# Minibinder interface with gamma carboxymuconolactone decarboxylase

Target, gamma carboxymuconolactone decarboxylase (possibly one domain of it): MNEQDLYERGLDVRRDVLGAEYVDSGLAEADDFMMTFQRAVTELAWGYAWSRPGLDRTTRAILTLGILAGLGRHQELGIYTKGAIRNGVTIDEIKEILVHVTAYCGTPAGRQAFLAAHGSLKEAGALP

Starting binder: SKEELKEEVKEQAIIDLERIIAMENYNALQIDKLIDIVKKILSKFDEFKEEFEEILEELEEYFADPKNADMERVKELAKKMLELVRAL

This is the structural model for those sequences.
């Protein structure tokens, strides 16, 4: 697969997982400097890593939530929480993921991850 | 190739639709995902175009006011989408 095919596959997967409108808006806002990053993430994360057959997309979404929560990437965690729900991860599974983060990364990190996911889910109408 | 990409789109849509159909509860995020699926199918396939466009119009109405959306009907539309996609 050449670089053009990798980018096109990556964009397709990225849009499937995170939502077409969100992805397209971010790409439309990117200038030349930021497009270097956008191409890299689209090819490396989405065209390569997310496209590998060894884990399904739901499992990759769960893994990615844990990584983002543990690293304190709260804005990204909110986006990926909605992406995970869009693609079949349940609210109960989100809670389990964040409990695991709390246990391994500490309660302050866990609190902030819960607050970020909670806010994203309320905004999306996924919680009462 | 172009044919390989179309087959991958079809197969992924089937996986996604089966997963959504299996969910007990729906909110705006399922409607949003279903809209994305229909739009991608319409961009890659010519078959059943009228049927998919009718589904898209109904889903977009629900997405505009998800608190009042008939989620049982949304699930019915997802099942109809799955039947159509399997026939591509």
């Amino acid at each position: 697969m050449n670089e053009q095919d990798l980018y096109e596959r990556g964009l397709d997967v990225r849009r499937d997982v995170l939502g077409a409108e969100y992805v397209d808006s971010g790409l439309a806002e990117a200038d030349d400097f930021m497009m270097t990053f956008q191409r890299a993430v689209t090819e490396l994360a989405w065209g390569y890593a997310w496209s590998r057959p060894g884990l399904d997309r739901t499992t990759r979404a769960i893994l990615t939530l844990g990584i983002l929560a543990g690293l304190g990437r709260h804005q990204e965690l909110g986006i990926y929480t909605k992406g995970a729900i869009r693609n079949g991860v349940t609210i109960d599974e989100i809670k389990e993921i964040l409990v695991h983060v709390t246990a391994y990364c500490g309660t302050p990190a866990g609190r902030q991850a819960f607050l970020a996911a909670h806010g994203s889910l309320k905004e999306a109408g996924a919680l009462p | 190739s172009k044919e390989e990409l179309k087959e991958e789109v079809k197969e992924q849509a089937i996986i996604d639709l089966e997963r959504i159909i299996a969910m007990e509860n729906y909110n705006a995020l399922q409607i949003d995902k279903l809209i994305d699926i229909v739009k991608k199918i319409l961009s890659k396939f010519d078959e059943f175009k009228e049927e998919f466009e009718e589904i898209l119009e109904e889903l977009e109405e629900y997405f505009a006011d998800p608190k009042n959306a008939d989620m049982e009907r949304v699930k019915e539309l997802a099942k109809k989408m799955l039947e159509l996609v399997r026939a591509l």

Every structure and outcome here comes from a computer model of the complex, and none is a laboratory measurement.

## The charged face of helix 2 and its surroundings

Design 1 makes the edits A13K, D32E, E53K and M71K, and comes out behind the starting binder in the prediction. Only D32, on helix 2, has a steady contact beforehand, a salt bridge to target R86. Glutamate keeps the charge but lengthens the reach. The model cannot place this variant reliably, so the cause is unclear, and the start remains the running best.

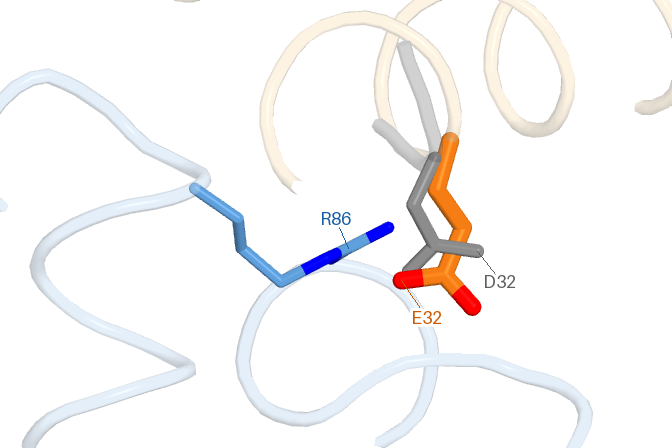
D32E beside target R86, with the old side chain in gray, the new one in orange and target residues in blue. In every panel, a dashed line is a polar contact in that particular model; the description keeps to bonds found in a majority of the models.

Design 2, with K33E and K40I on helix 2, is predicted to bind much more weakly. Binder K33 hydrogen-bonds to target N87 and the backbone of target D16, while binder K40 forms salt bridges with target D12 and D16. Removing both positive charges and adding a negative one probably suits this acidic patch poorly, though no dependable pose emerges to confirm it.

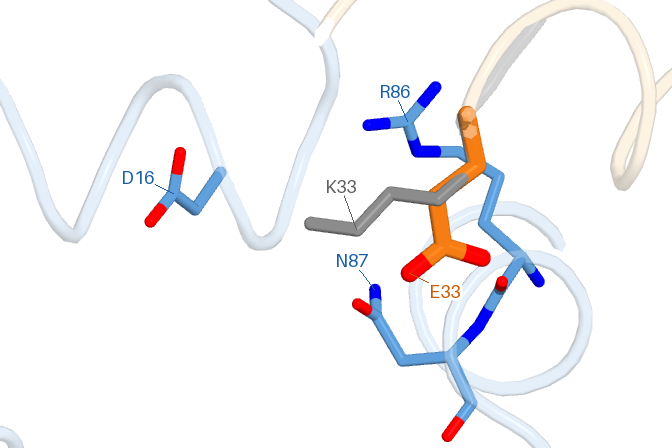
K33E near target D16, R86 and N87, with the variant overlaid on the earlier pose.

With D16N and K33R, design 3 falls far behind in the prediction. Binder D16, on helix 1, sits near the like charge of target D16, so neutralizing it looks harmless. Arginine keeps the charge at 33, but its broad tip may fit poorly beside target R86. The binding mode becomes uncertain, and neither edit can be singled out.

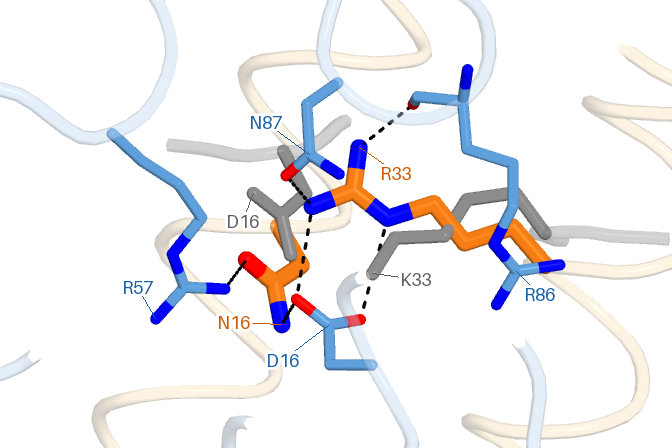
K33R and D16N with target D16, R57, R86 and N87.

## Helix 1 along target R9, D16 and R57

Design 4 combines A13Q and K80E and comes out ahead in the prediction, becoming the running best with both edits. On helix 1, Q13 just reaches target D16, where alanine has no steady contact, and binder K33 now also rests against target N87. Position 80, on helix 4, makes no steady contact either way. The polar reach of glutamine may help, as may the shift in overall charge.

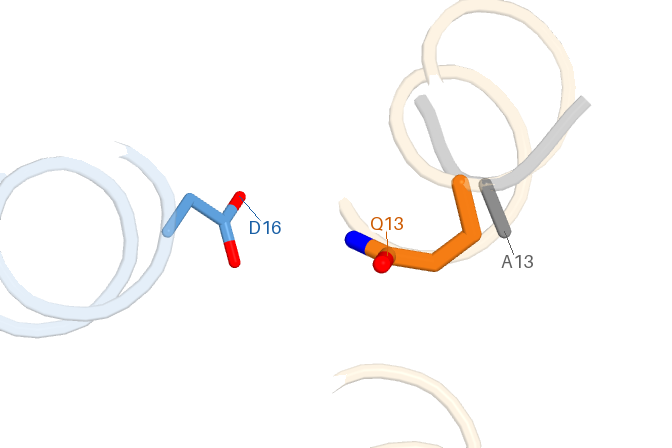
A13Q next to target D16.

Q12Y and Q13M, in design 5, are predicted to destabilize the complex. Tyrosine at 12 on helix 1 lies against target R57, as glutamine does. Methionine at 13 loses the light touch on target D16, and binder K33 no longer leans on target N87. Greasier side chains seem to add little along this charged stretch.

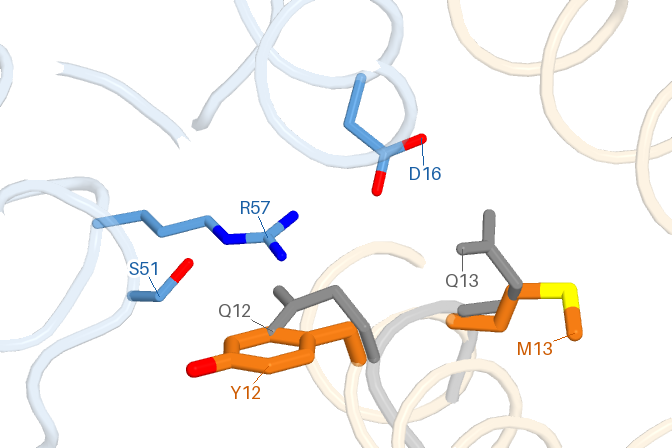
Q12Y and Q13M with target D16, S51 and R57.

Design 6 carries L5I and E8Y, early in helix 1, and is predicted to bind more weakly. Binder E8 gives up its salt bridge with target R9 for a tyrosine that only grazes target R9, D12, V13 and R57. Isoleucine at 5 also loses leucine's faint contact with R9. Glancing contacts are probably a poor exchange for a charge pair.

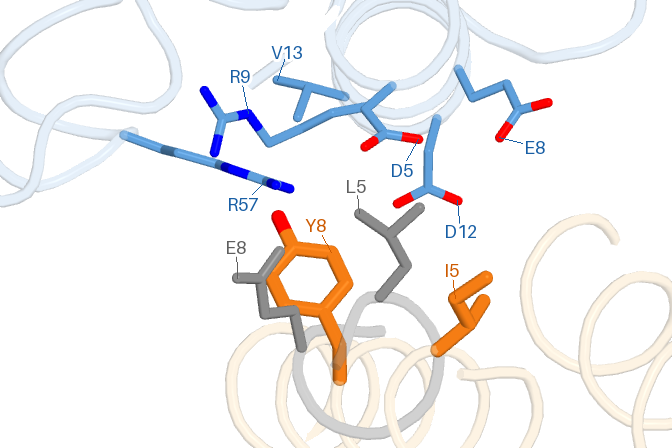
E8Y and L5I among target D5, E8, R9, D12, V13 and R57.

## Position 36 and the loop between the helices

The single edit D36Y leaves design 7 about level with the running best in the prediction. On helix 2, D36 forms a salt bridge with target R86 and a hydrogen bond to the backbone of target A20. Tyrosine instead hydrogen-bonds to target D12 and lies against target R15 and D16. Binder R19 swaps target D56 and T58 for G88 and E93, and binder K33 gains a salt bridge to target D16. Gains and losses appear to cancel, and the edit is not kept.

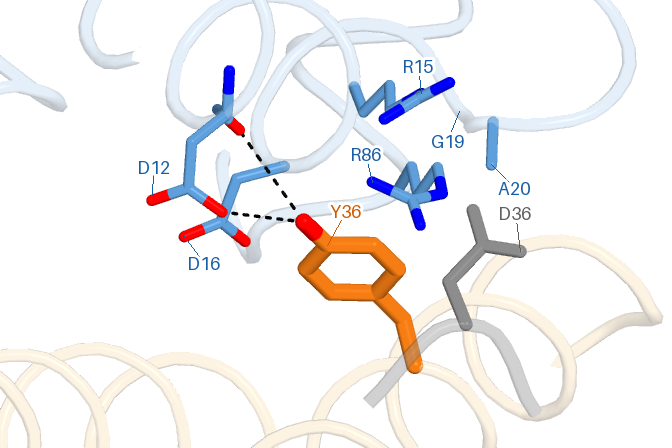
D36Y with target D12, R15, D16, G19, A20 and R86.

Design 8, Q13A with N27F, comes out behind in the prediction. In the loop after helix 1, phenylalanine extends asparagine's contact with target A126 to the hydrophobic I85 and I91. However, alanine at 13 no longer reaches target D16, and binder R19 loses its salt bridge with target D56. These losses may outweigh the added surface.

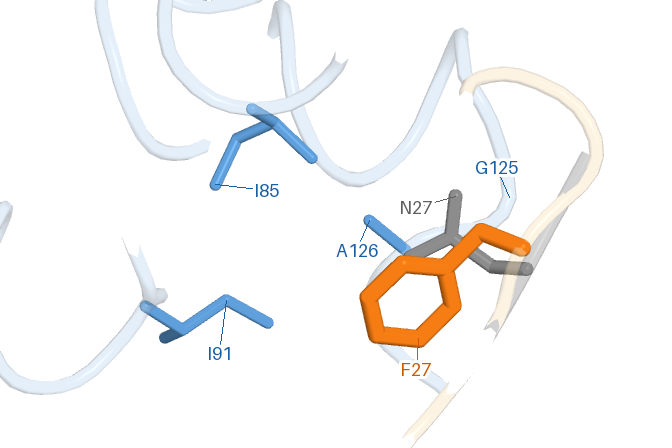
N27F near target I85, I91, G125 and A126.

## The paired faces of helices 1 and 2

Design 9 brings together K2E, D16E, D32E and M71F, and is predicted to destabilize the complex greatly. Binder positions 2 and 71 have no steady contacts to lose. The other edits lengthen acids, one already near target D16 and one paired with target R86. Added repulsion or a misaligned salt bridge is plausible, but the model finds no reliable arrangement to inspect.

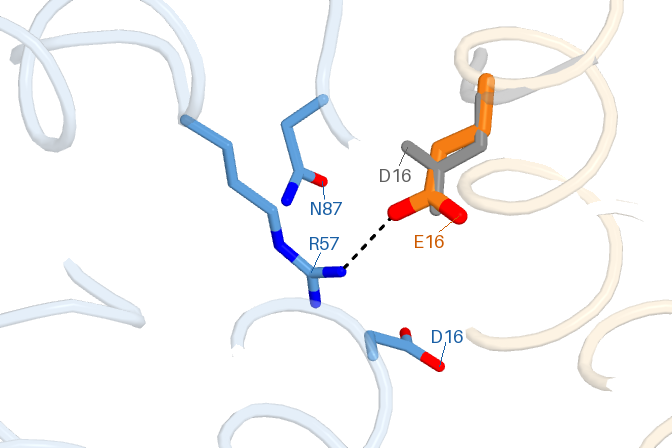
D16E with target D16, R57 and N87.

Design 10 makes V9I and Q12L on helix 1 and is predicted to bind more weakly. Isoleucine presses on target D12, which valine only brushes, leucine keeps the contact with target R57, and binder D16 gains a salt bridge to R57. These contacts do not explain the decline.

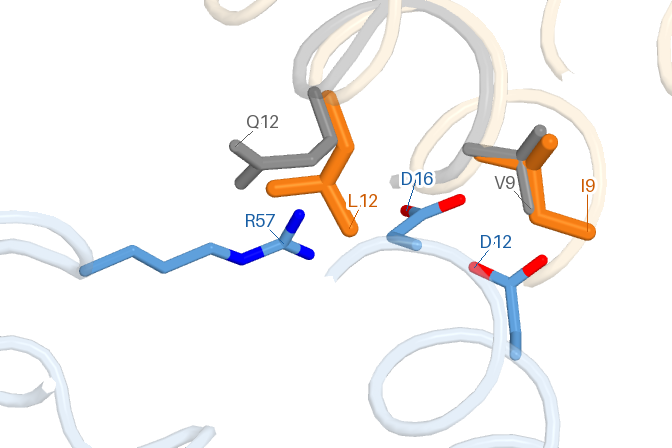
Q12L and V9I beside target D12, D16 and R57.

K33L alone puts design 11 far behind in the prediction, with no well-defined pose. Leucine can supply a hydrocarbon surface like the one lysine lays against target R86 and N87, but cannot hydrogen-bond to N87 or the backbone of target D16. Together with the glutamate and arginine variants, this suggests that the site needs both lysine's slender shape and its amine.

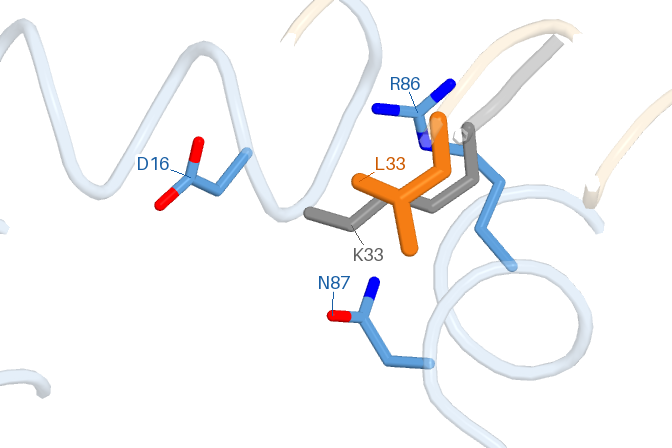
K33L with target D16, R86 and N87.

Design 12 introduces L5F and is predicted to bind more tightly, so it becomes the running best. Where leucine only skims target R9, the ring lies against target R9 and D12. Binder I20 also gains contact with target N87, and binder D36 settles against target A20. The larger, flatter side chain probably fills space at this end of helix 1 and helps seat the binder.

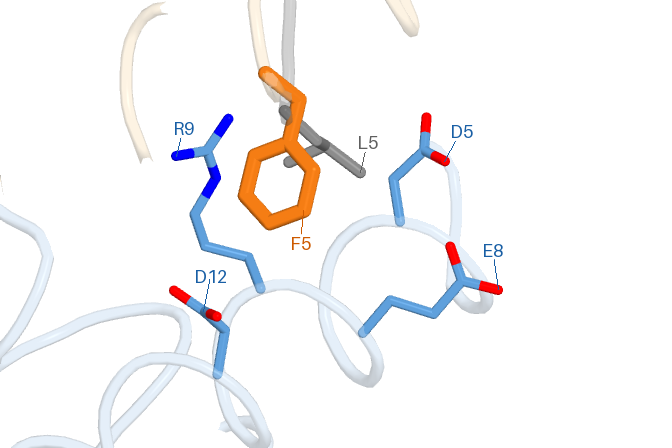
L5F with target D5, E8, R9 and D12.

Q12E and K40T, in design 13, are predicted to destabilize the complex severely. Glutamate could in principle pair with target R57, which binder Q12 touches, but threonine cannot replace the salt bridges from binder K40 to target D12 and D16. The pose is unresolved. As in design 2, a more negative binder probably matches these aspartates badly.

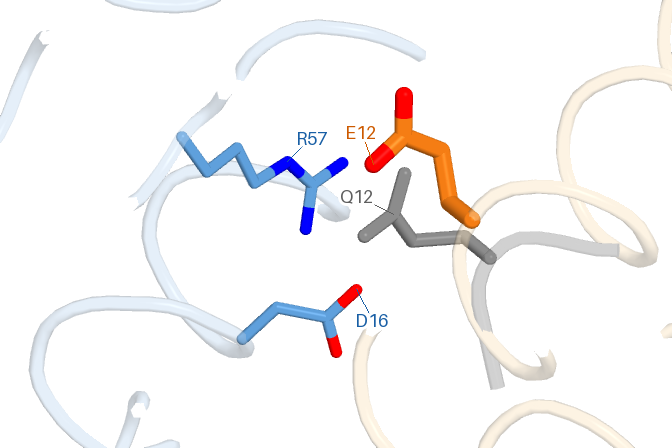
Q12E near target D16 and R57.

Design 14, D36S, is predicted to bind far more weakly. Serine offers target R86 a hydrogen bond in place of a salt bridge and loses target A20. The contacts of binder F5 and I20 gained in design 12 also disappear. Since uncharged tyrosine is tolerated here, the likely problem is that serine gives up the charge without the reach to find other partners.

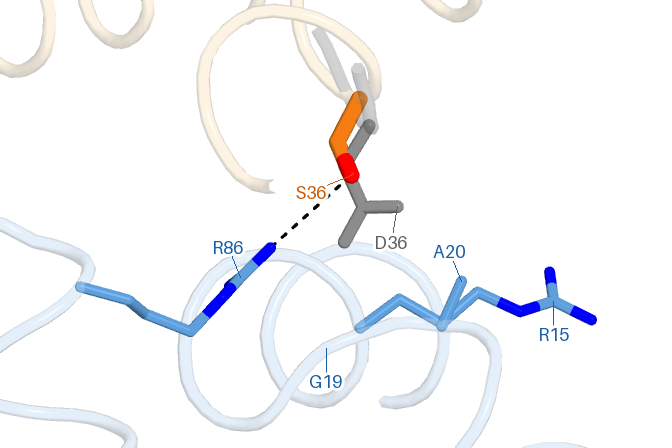
D36S with target R15, G19, A20 and R86.

## The start of helix 2 and target K82 to A126

With D16E and L29H, design 15 lands far behind in the prediction. Binder L29, near the start of helix 2, nestles among target K82, I85, R86 and A124. Histidine is more polar and differently shaped, while glutamate at 16 may worsen repulsion from target D16. Without a trustworthy pose, either edit could be responsible.

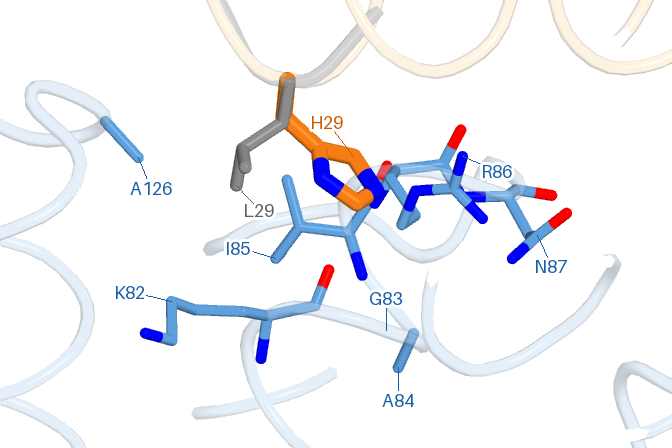
L29H overlaid on the earlier pose, with target K82 through N87 and A126.

Design 16 makes K2E, N27S, A28V and D32N, and is predicted to stabilize the complex. It becomes the running best with all four. Binder S27 keeps the contact with target A126, V28 brushes target G125 as well as A124, and E2 has no steady contact. Binder N32 holds target R86 by a hydrogen bond instead of a salt bridge, and L29 shifts from target A124 to A126. A better fit at this corner is plausible, but no single edit can take the credit.

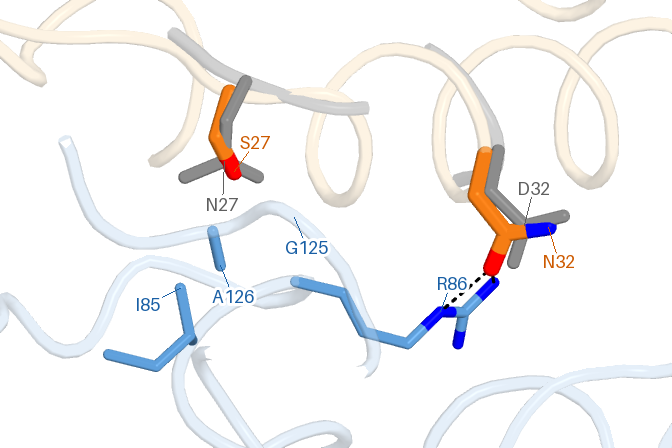
N27S and D32N with target I85, R86, G125 and A126.

Design 17, with F5L, Q13M, S27G and N32S, is predicted to bind much more weakly. Binder position 5 loses its current partners, target Q4 and D12, while 13 loses target D16 and 27 loses target A126. Serine at 32 still hydrogen-bonds to target R86. The salt bridge from binder E8 to target R9 and the contact of binder I20 with target N87 also go. Giving up the ring probably contributes, given design 12.

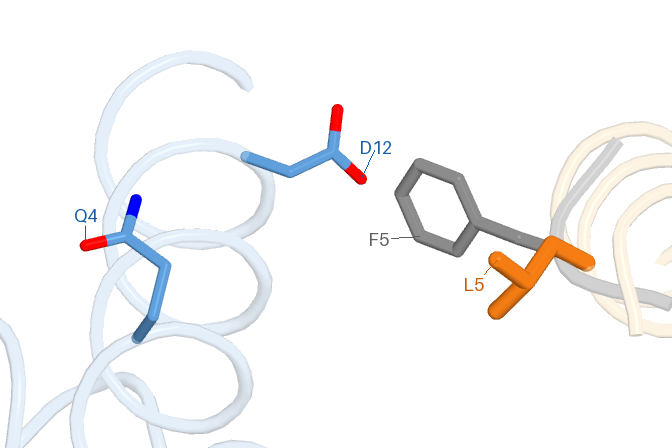
F5L beside target Q4 and D12.

L29Q on its own leaves design 18 far behind in the prediction. Leucine sits against target I85, A126, K82 and R86, whereas the glutamine variant cannot be placed with confidence. A polar amide is probably a poor substitute against the hydrocarbon parts of these residues.

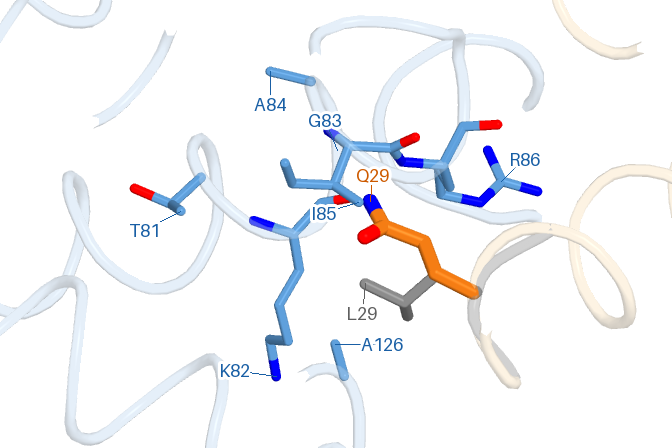
L29Q overlaid on the earlier pose, with target T81 through R86 and A126.

Design 19 pairs E8N with L29F and is predicted to destabilize the complex markedly. Phenylalanine keeps leucine's partners and adds target A124, but binder S27 loses target A126. Asparagine at 8 drops the salt bridge to target R9. The lost charge pair, crowding by the ring, or both may be responsible.

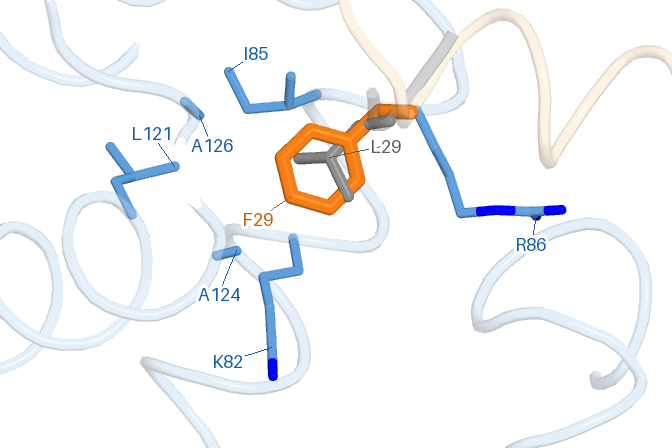
L29F with target K82, I85, R86, L121, A124 and A126.

## What the target wants from a binder

The overall best is design 16, which carries K2E, L5F, A13Q, N27S, A28V, D32N and K80E. It comes out far ahead of the start in the prediction, with a confidently modelled interface.

Its sequence: SEEEFKEEVKEQQIIDLERIIAMENYSVLQINKLIDIVKKILSKFDEFKEEFEEILEELEEYFADPKNADMERVKELAKEMLELVRAL

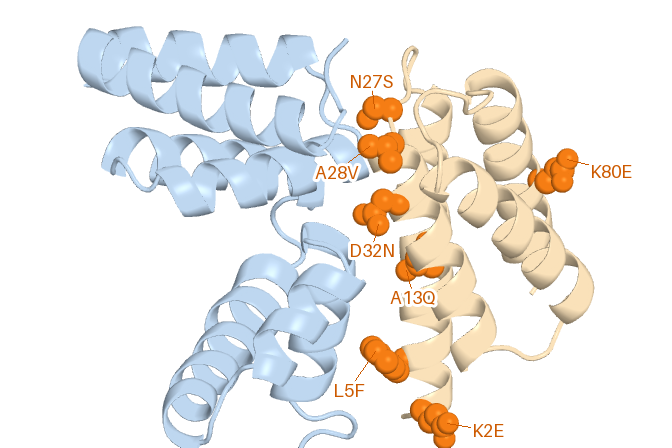
The whole complex, with the target in pale blue, the binder in pale orange and side chains that differ from the start as orange spheres.

The predictions favor a largely polar interface, carried by helices 1 and 2, with well-fitted hydrophobic anchors. Single edits give the clearest support for four binder positions: phenylalanine at 5 against target Q4 and D12, leucine at 29 against target I85 and its neighbors, lysine at 33 between target D16 and N87, and aspartate at 36 facing target R86 and A20. Tyrosine is a roughly equal alternative at 36.

Combined edits suggest, less firmly, keeping binder E8 for target R9, K40 for target D12 and D16, and glutamines at 12 and 13. Small polar S27 and neutral N32 are compatible with the best predicted fit.

The predictions argue against polar side chains at 29, replacing K33 and shrinking D36 to serine. Designs that remove the charge at 8 or 40, or lengthen the acids at 16 or 32 to glutamate, also come out behind, though always alongside other edits.